Student: The target is a UspA domain-containing protein from unclassified Chloroflexota: MFHHILIGCDGSANAKKALEYAIDFAMHAGAELTVVTAFHRIPDYLGSPQYDDIVARLTLEAQKTAEMAAEQARACGIEKVHVEVLQGSPPECILTVADTRGCDCIVVGSRGLGEMRGLLLGSVSDRLAHHAKVPVLIVK

The starting nanobody, numbered sequentially like the target, is: EVQLVESGGGQVETGGSLRLSCQASGSTSRISLMAWFRQRPGKEREFVATINLYNGQITYGSSVKGRFTISRDNAKSTVYLQMNSLKPEDTAVYYCYAFAGSRESWGQGTQVTVSS

Predicted structure:
Amino acid sequence: MFHHILIGCDGSANAKKALEYAIDFAMHAGAELTVVTAFHRIPDYLGSPQYDDIVARLTLEAQKTAEMAAEQARACGIEKVHVEVLQGSPPECILTVADTRGCDCIVVGSRGLGEMRGLLLGSVSDRLAHHAKVPVLIVK
Amino acid sequence: EVQLVESGGGQVETGGSLRLSCQASGSTSRISLMAWFRQRPGKEREFVATINLYNGQITYGSSVKGRFTISRDNAKSTVYLQMNSLKPEDTAVYYCYAFAGSRESWGQGTQVTVSS
Repeated sequence: MFHHILIGCDGSANAKKALEYAIDFAMHAGAELTVVTAFHRIPDYLGSPQYDDIVARLTLEAQKTAEMAAEQARACGIEKVHVEVLQGSPPECILTVADTRGCDCIVVGSRGLGEMRGLLLGSVSDRLAHHAKVPVLIVK
Repeated sequence: EVQLVESGGGQVETGGSLRLSCQASGSTSRISLMAWFRQRPGKEREFVATINLYNGQITYGSSVKGRFTISRDNAKSTVYLQMNSLKPEDTAVYYCYAFAGSRESWGQGTQVTVSS
């Protein structure tokens, strides 16, 4: 059914559970998997060198999160696993990557890091539920 | 477990060049990221450069961008740091770093000294 699944990962418990579902779907469908990790833009009021160093450090941390997820997928036997690490609004990054890579399903956790446990949906999953042009699986 | 061994450090004059090597051994098939960090005298350890071994993405720290180049061999078990136009401010212990699955590994470091 699905040919290319996108999984949004921020290292949260809900995202880890969502990854398990995404891997399971990709295994059964023989689908490709793209792991997306995004981090918000930061203000550039400290000057270019300090800004660039902060962005580089955040990029490395996001790469580590994404590569942990990708390694789990590869260990389960998924042959085509891609990693995308972007600076920007996470739902915007997810929607953009889904479009550019031709993903036909988006999987995310219901809440991300730092969001209150009592919320039904976090900001990312809520935006995707309203704006995605492909099926979205929101994992609790 | 991954073991990392740096080499290529030494003393060089301002404006000179050095090439550092980091050879990984052990469970190297799972390494996804390799990087260089450095610790300058009296400073915290800082990011220098990273390379993603699956997709080739490279990132540099601002103080070395345009002067340093990170690269790897075809086997993906050795990464290099080509350091050109060296300045006294580049004097530091340079550490190799690898990320494999969920584990971080660090080398013992190699001293680079840039004299004026």

Tutor: Every structure here, and every gain, loss or tie in binding, is computed rather than measured.

Student: The first variant changes the binder's leucine 33 to tyrosine, tyrosine 54 to aspartate and glutamine 57 to threonine. Leu33 touches the target's Gln63 and Lys64, Tyr54 meets Arg74, and Gln57 hydrogen-bonds to Gln63. How does binding fare?

Tutor: Predicted binding is greatly impaired. No reliable complex emerges, and no single mutation can be blamed.

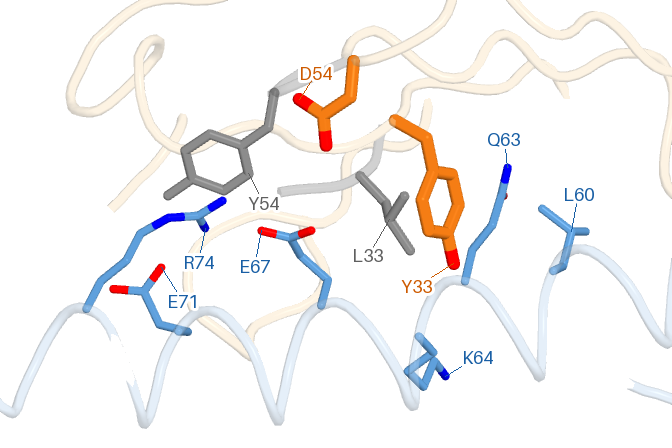
Leucine 33 to tyrosine and tyrosine 54 to aspartate near target Gln63, Lys64 and Arg74, with old side chains gray, new ones orange and target residues blue. Each close-up shows one of several predicted models, with close polar atoms joined by dashes; the description keeps to bonds found in a majority of the models.

Student: What happens to the bound state with leucine 33 to isoleucine, tyrosine 54 to arginine and serine 102 to glycine? Ser102, in CDR3, contacts the target's Met68.

Tutor: It is predicted to be stabilised, so this becomes the parent sequence. Ile33 reaches the target's Leu60 and Glu67 as well as Gln63 and Lys64. Arg54 sits near the like-charged Arg74, and Gly102 only grazes Met68. Isoleucine's broader contact may explain the gain, but it is not tested alone.

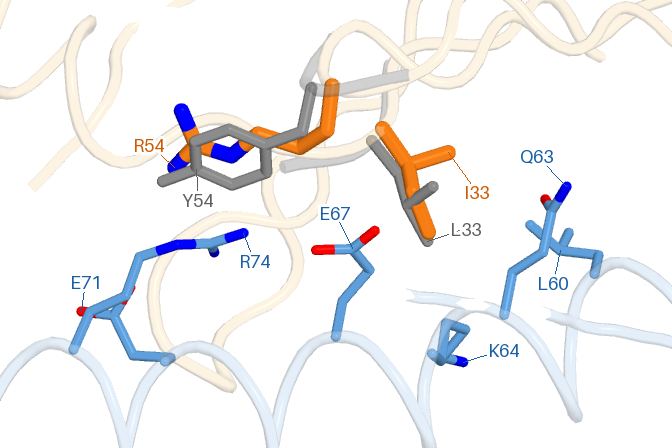
Leucine 33 to isoleucine and tyrosine 54 to arginine, with target Leu60, Gln63, Lys64, Glu67 and Arg74.

Student: Asn52, in CDR2, hydrogen-bonds to the target's Glu67. What affinity change is expected from asparagine 52 to tyrosine?

Tutor: A large predicted increase, making this the parent sequence. Tyr52 keeps that bond and lies against Gln63 and Glu67. The binder's Arg54 gains a salt bridge to Glu67 and contact with Val83, and its Phe99 reaches Glu67, though Gln57 loses its hydrogen bond. The ring probably adds buried surface without sacrificing polar bonding.

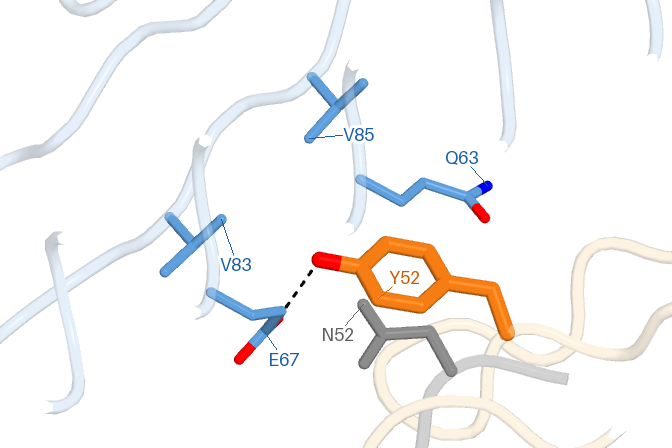
Asparagine 52 to tyrosine, with target Gln63, Glu67, Val83 and Val85.

Student: Are isoleucine 33 to valine, tyrosine 52 to phenylalanine and glycine 101 to proline worth keeping? Ile33 covers the target's Leu60, Gln63 and Lys64, Tyr52 bonds to Glu67, and Gly101 brushes Glu71.

Tutor: No, predicted binding declines sharply, with no dependable placement. Losing the hydroxyl, shortening residue 33 or stiffening CDR3 could each contribute.

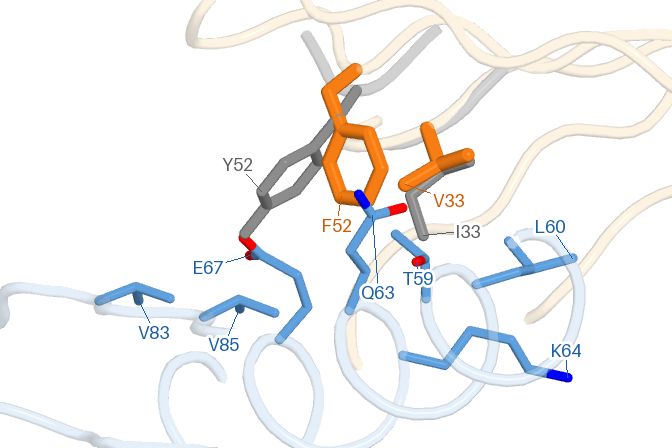
Tyrosine 52 to phenylalanine and isoleucine 33 to valine, overlaid on the parent pose near target Leu60, Gln63 and Glu67.

Student: Phe99, in CDR3, rests against the target's Lys64, Glu67 and Met68. Does phenylalanine 99 to isoleucine bind more tightly or more loosely?

Tutor: More loosely, the predictions say. Ile99 retains only Lys64, which the binder's Ile33 no longer touches. Its Phe37 reaches Leu60 and Gln57 bonds to Gln63 again, but these apparently cannot replace the ring's coverage.

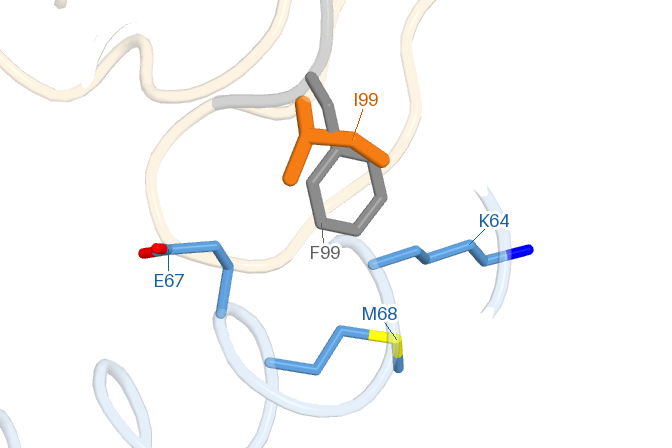
Phenylalanine 99 to isoleucine, with target Lys64, Glu67 and Met68.

Student: Next come threonine 59 to isoleucine, phenylalanine 99 to tyrosine and glycine 101 to valine. The binder's Thr59 touches the target's Ala56. Which binds more tightly, variant or parent sequence?

Tutor: The parent sequence, by a wide predicted margin. Ile59 adds the target's Thr59, Val101 meets Glu71, and Gln57 bonds to Gln63. Tyr99 hydrogen-bonds to the Lys64 backbone but leaves Glu67 and Met68, while Arg54 leaves Val83. Those losses may outweigh the additions.

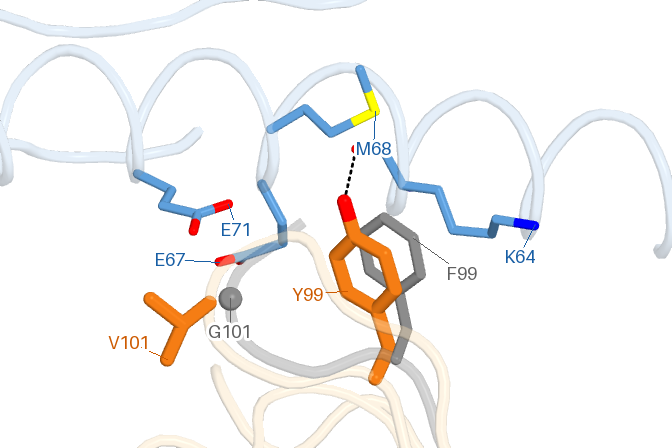
Phenylalanine 99 to tyrosine and glycine 101 to valine, with target Lys64, Glu67, Met68 and Glu71.

Student: How does phenylalanine 99 to tyrosine fare alone, at that same patch?

Tutor: Predicted binding is impaired. Tyr99 keeps the target's Lys64 and Glu67 but loses Met68, and Arg54 again leaves Val83. A hydroxyl may suit methionine's nonpolar surroundings poorly. The drop is smaller than before, suggesting the other two mutations added to it.

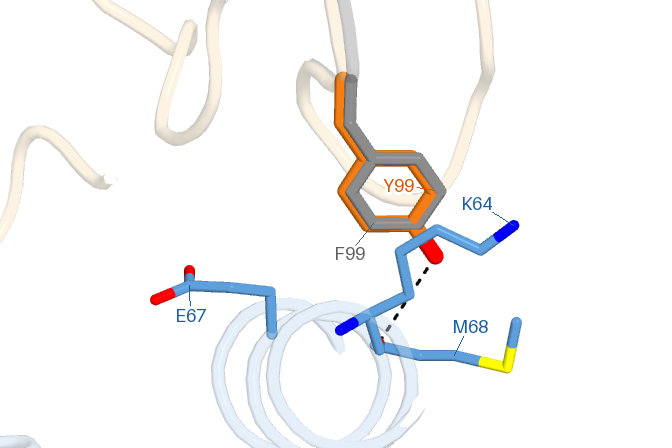
Phenylalanine 99 to tyrosine, beside target Lys64, Glu67 and Met68.

Student: The binder's Arg30 forms a salt bridge with the target's Glu71, and its Glu104 forms one with Lys64. How do arginine 30 to lysine, phenylalanine 99 to leucine and glutamate 104 to glutamine affect the bound state?

Tutor: It is strongly destabilised in the prediction, with no trustworthy arrangement. Both a ring and a negative charge disappear beside Lys64, and either could matter.

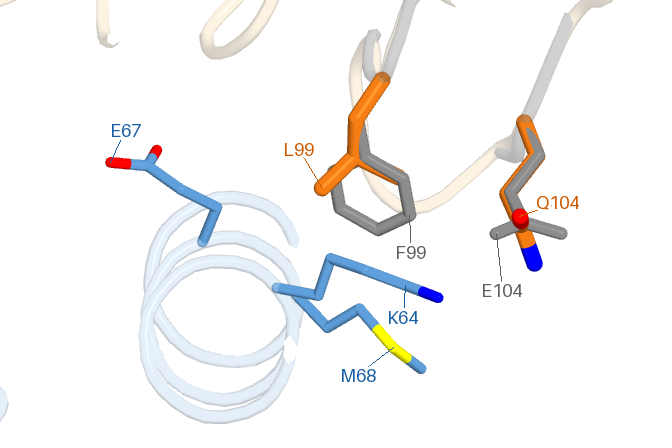
Phenylalanine 99 to leucine and glutamate 104 to glutamine, overlaid on the parent pose near target Lys64 and Met68.

Student: What is expected from phenylalanine 99 to glycine, which removes the side chain touching the target's Lys64, Glu67 and Met68?

Tutor: A large decrease in predicted affinity, and no convincing complex. Glycine probably leaves a gap and loosens the loop.

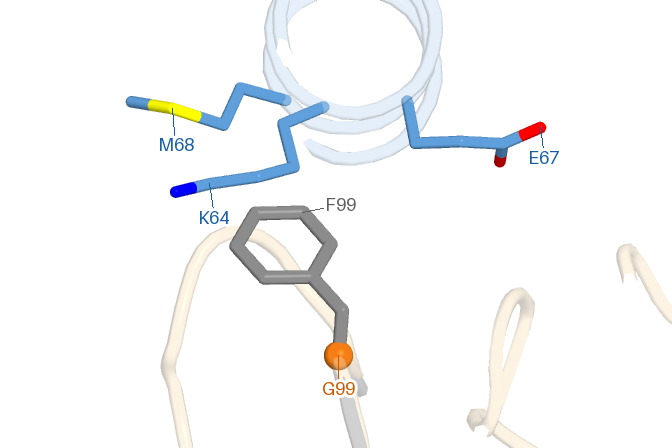
Phenylalanine 99 to glycine, overlaid on the parent pose beside target Lys64, Glu67 and Met68.

Student: Is arginine 30 to histidine worth keeping, at the CDR1 position paired with the target's Glu71?

Tutor: Not especially; predicted binding hardly changes, so the parent sequence stays. His30 only skims Glu71, while Tyr52 gains the target's Val85. Either the salt bridge contributes little or that new contact compensates.

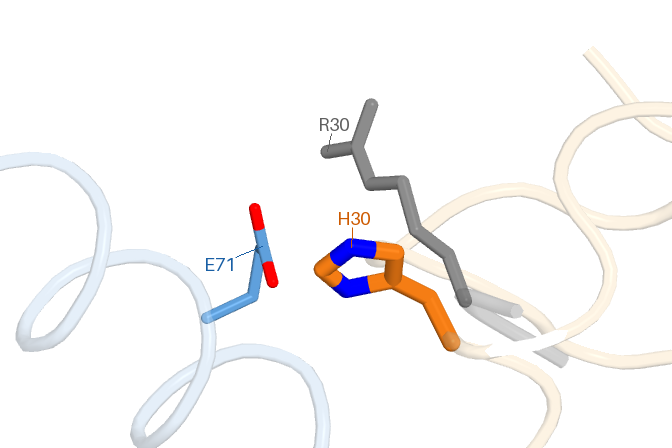
Arginine 30 to histidine, with target Glu71.

Student: Do serine 32 to isoleucine, isoleucine 33 to valine and glutamate 104 to arginine tighten or loosen binding? Ser32 touches the target's Glu67, and the other two contact Lys64.

Tutor: They are predicted to loosen it greatly, and the binder docks differently. Ile32 meets the target's Asp52, Asp53 and Ala56, while Val33 grazes Ala56 and Leu60. Arg104 touches Thr59 and Val85, hydrogen-bonding to Gln63 and the Val85 backbone. Repulsion from Lys64 may help drive the shift.

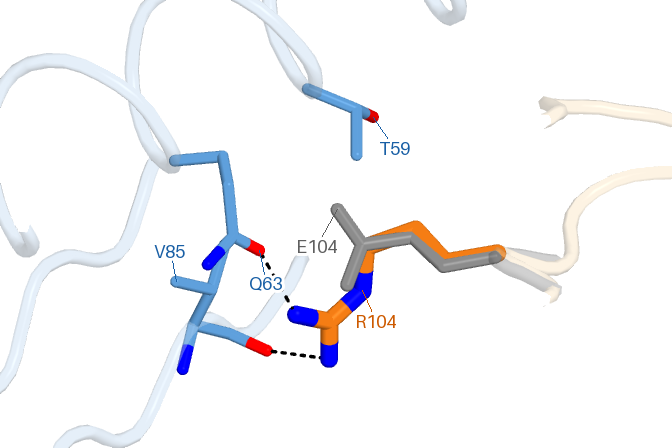
Glutamate 104 to arginine near target Thr59, Gln63 and Val85, with the old binder overlaid on the new pose.

Student: Which binds more tightly, the parent sequence, with Glu104 paired to the target's Lys64, or the glutamate 104 to alanine variant?

Tutor: The parent sequence is predicted to, by far. The variant has no credible docking. As this mutation stands alone, the salt bridge and accompanying side-chain contact look important.

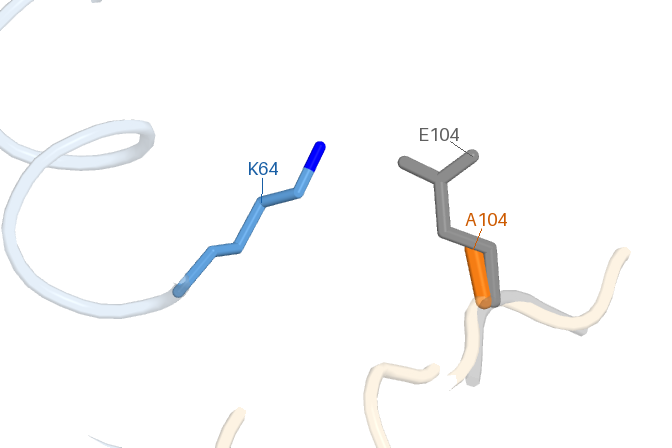
Glutamate 104 to alanine, overlaid on the parent pose beside target Lys64.

Student: Thr50, in CDR2, lightly touches the target's Leu60. How does threonine 50 to tryptophan fare?

Tutor: Predicted binding is severely impaired. Trp50 contacts the target's Thr59, Leu60 and Gln63, but Arg54 loses Val83 and Phe99 loses Glu67. The bulky ring may nudge the binder out of its closer fit.

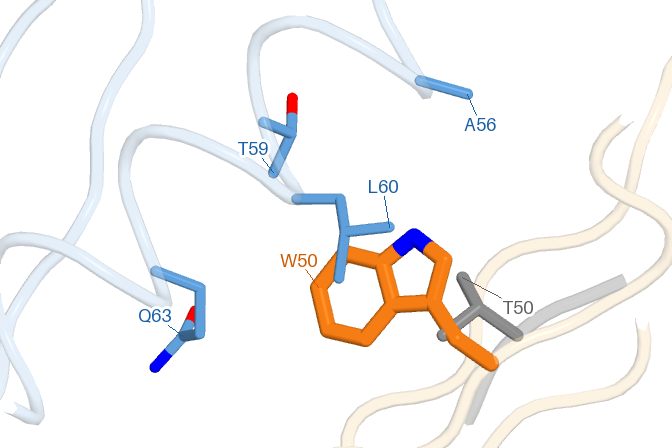
Threonine 50 to tryptophan, with target Ala56, Thr59, Leu60 and Gln63.

Student: How does the bound state respond to tyrosine 52 to valine, arginine 54 to tyrosine and glutamate 104 to tryptophan? The first two residues bond to the target's Glu67, the third to Lys64.

Tutor: It is predicted to be greatly destabilised, and the binder's position is uncertain. All those polar interactions are exposed to change at once, though losing Glu104 might suffice.

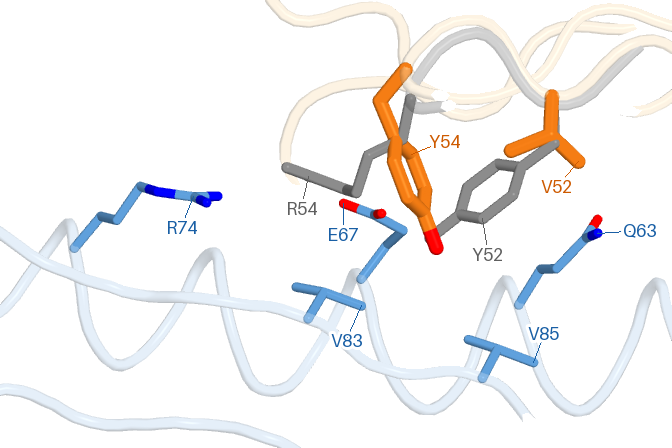
Arginine 54 to tyrosine and tyrosine 52 to valine, overlaid on the parent pose near target Gln63, Glu67 and Arg74.

Student: What is expected from arginine 30 to lysine, tyrosine 52 to arginine and glycine 101 to serine? Arg30 and Gly101 face the target's Glu71, and Tyr52 lies against Gln63 and Glu67.

Tutor: A steep fall in predicted affinity, without a reliable complex. Arginine could pair with Glu67 but may not replace the ring's fit; the other mutations could also contribute.

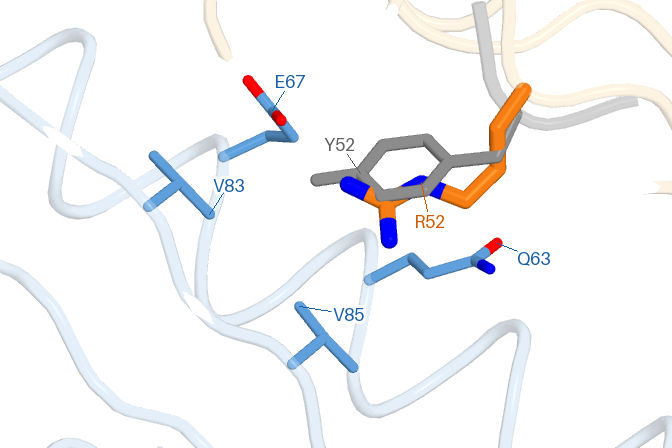
Tyrosine 52 to arginine, overlaid on the parent pose near target Gln63 and Glu67.

Student: Is serine 32 to tyrosine worth keeping, where CDR1 meets the target's Glu67?

Tutor: No, predicted binding drops heavily, and no well-defined complex forms. There may be too little room for a ring.

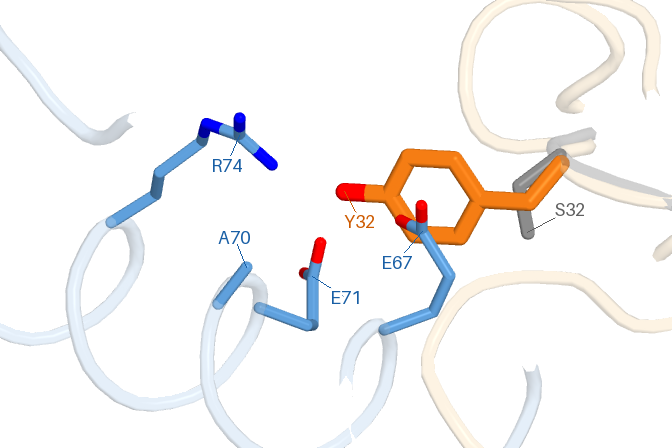
Serine 32 to tyrosine, overlaid on the parent pose near target Glu67, Ala70, Glu71 and Arg74.

Student: Which design is best overall?

Tutor: The one carrying Ile33, Tyr52, Arg54 and Gly102, which is confidently modelled and predicted to bind far better than the start: EVQLVESGGGQVETGGSLRLSCQASGSTSRISIMAWFRQRPGKEREFVATIYLRNGQITYGSSVKGRFTISRDNAKSTVYLQMNSLKPEDTAVYYCYAFAGGRESWGQGTQVTVSS

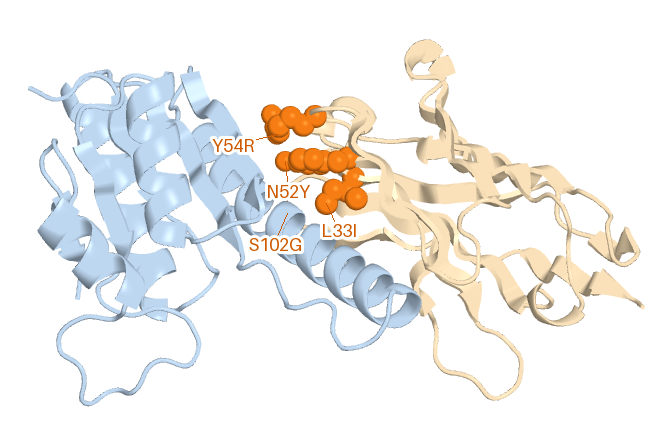
The final complex, with the target pale blue, the binder pale orange and side chains that differ from the start as orange spheres.

Student: What does this target want from a binder?

Tutor: The predictions favor close coverage of its helical face around Lys64 and Glu67. On the binder, that means a hydrogen-bonding aromatic at 52, a nonpolar ring at 99 reaching Met68, and an acidic residue at 104 for Lys64. Ile33 supplies nonpolar contact and Arg54 pairs with Glu67, though neither is tested alone. Framework Phe47, Ser62 and Lys65 also meet the target, at Ala56, Pro49 and Asp53, and Asp52 respectively, but are never varied.

Position 30 tolerates histidine. The predictions favor avoiding large rings at 32 and 50, a smaller or hydroxyl-bearing residue at 99, and loss of the negative charge at 104.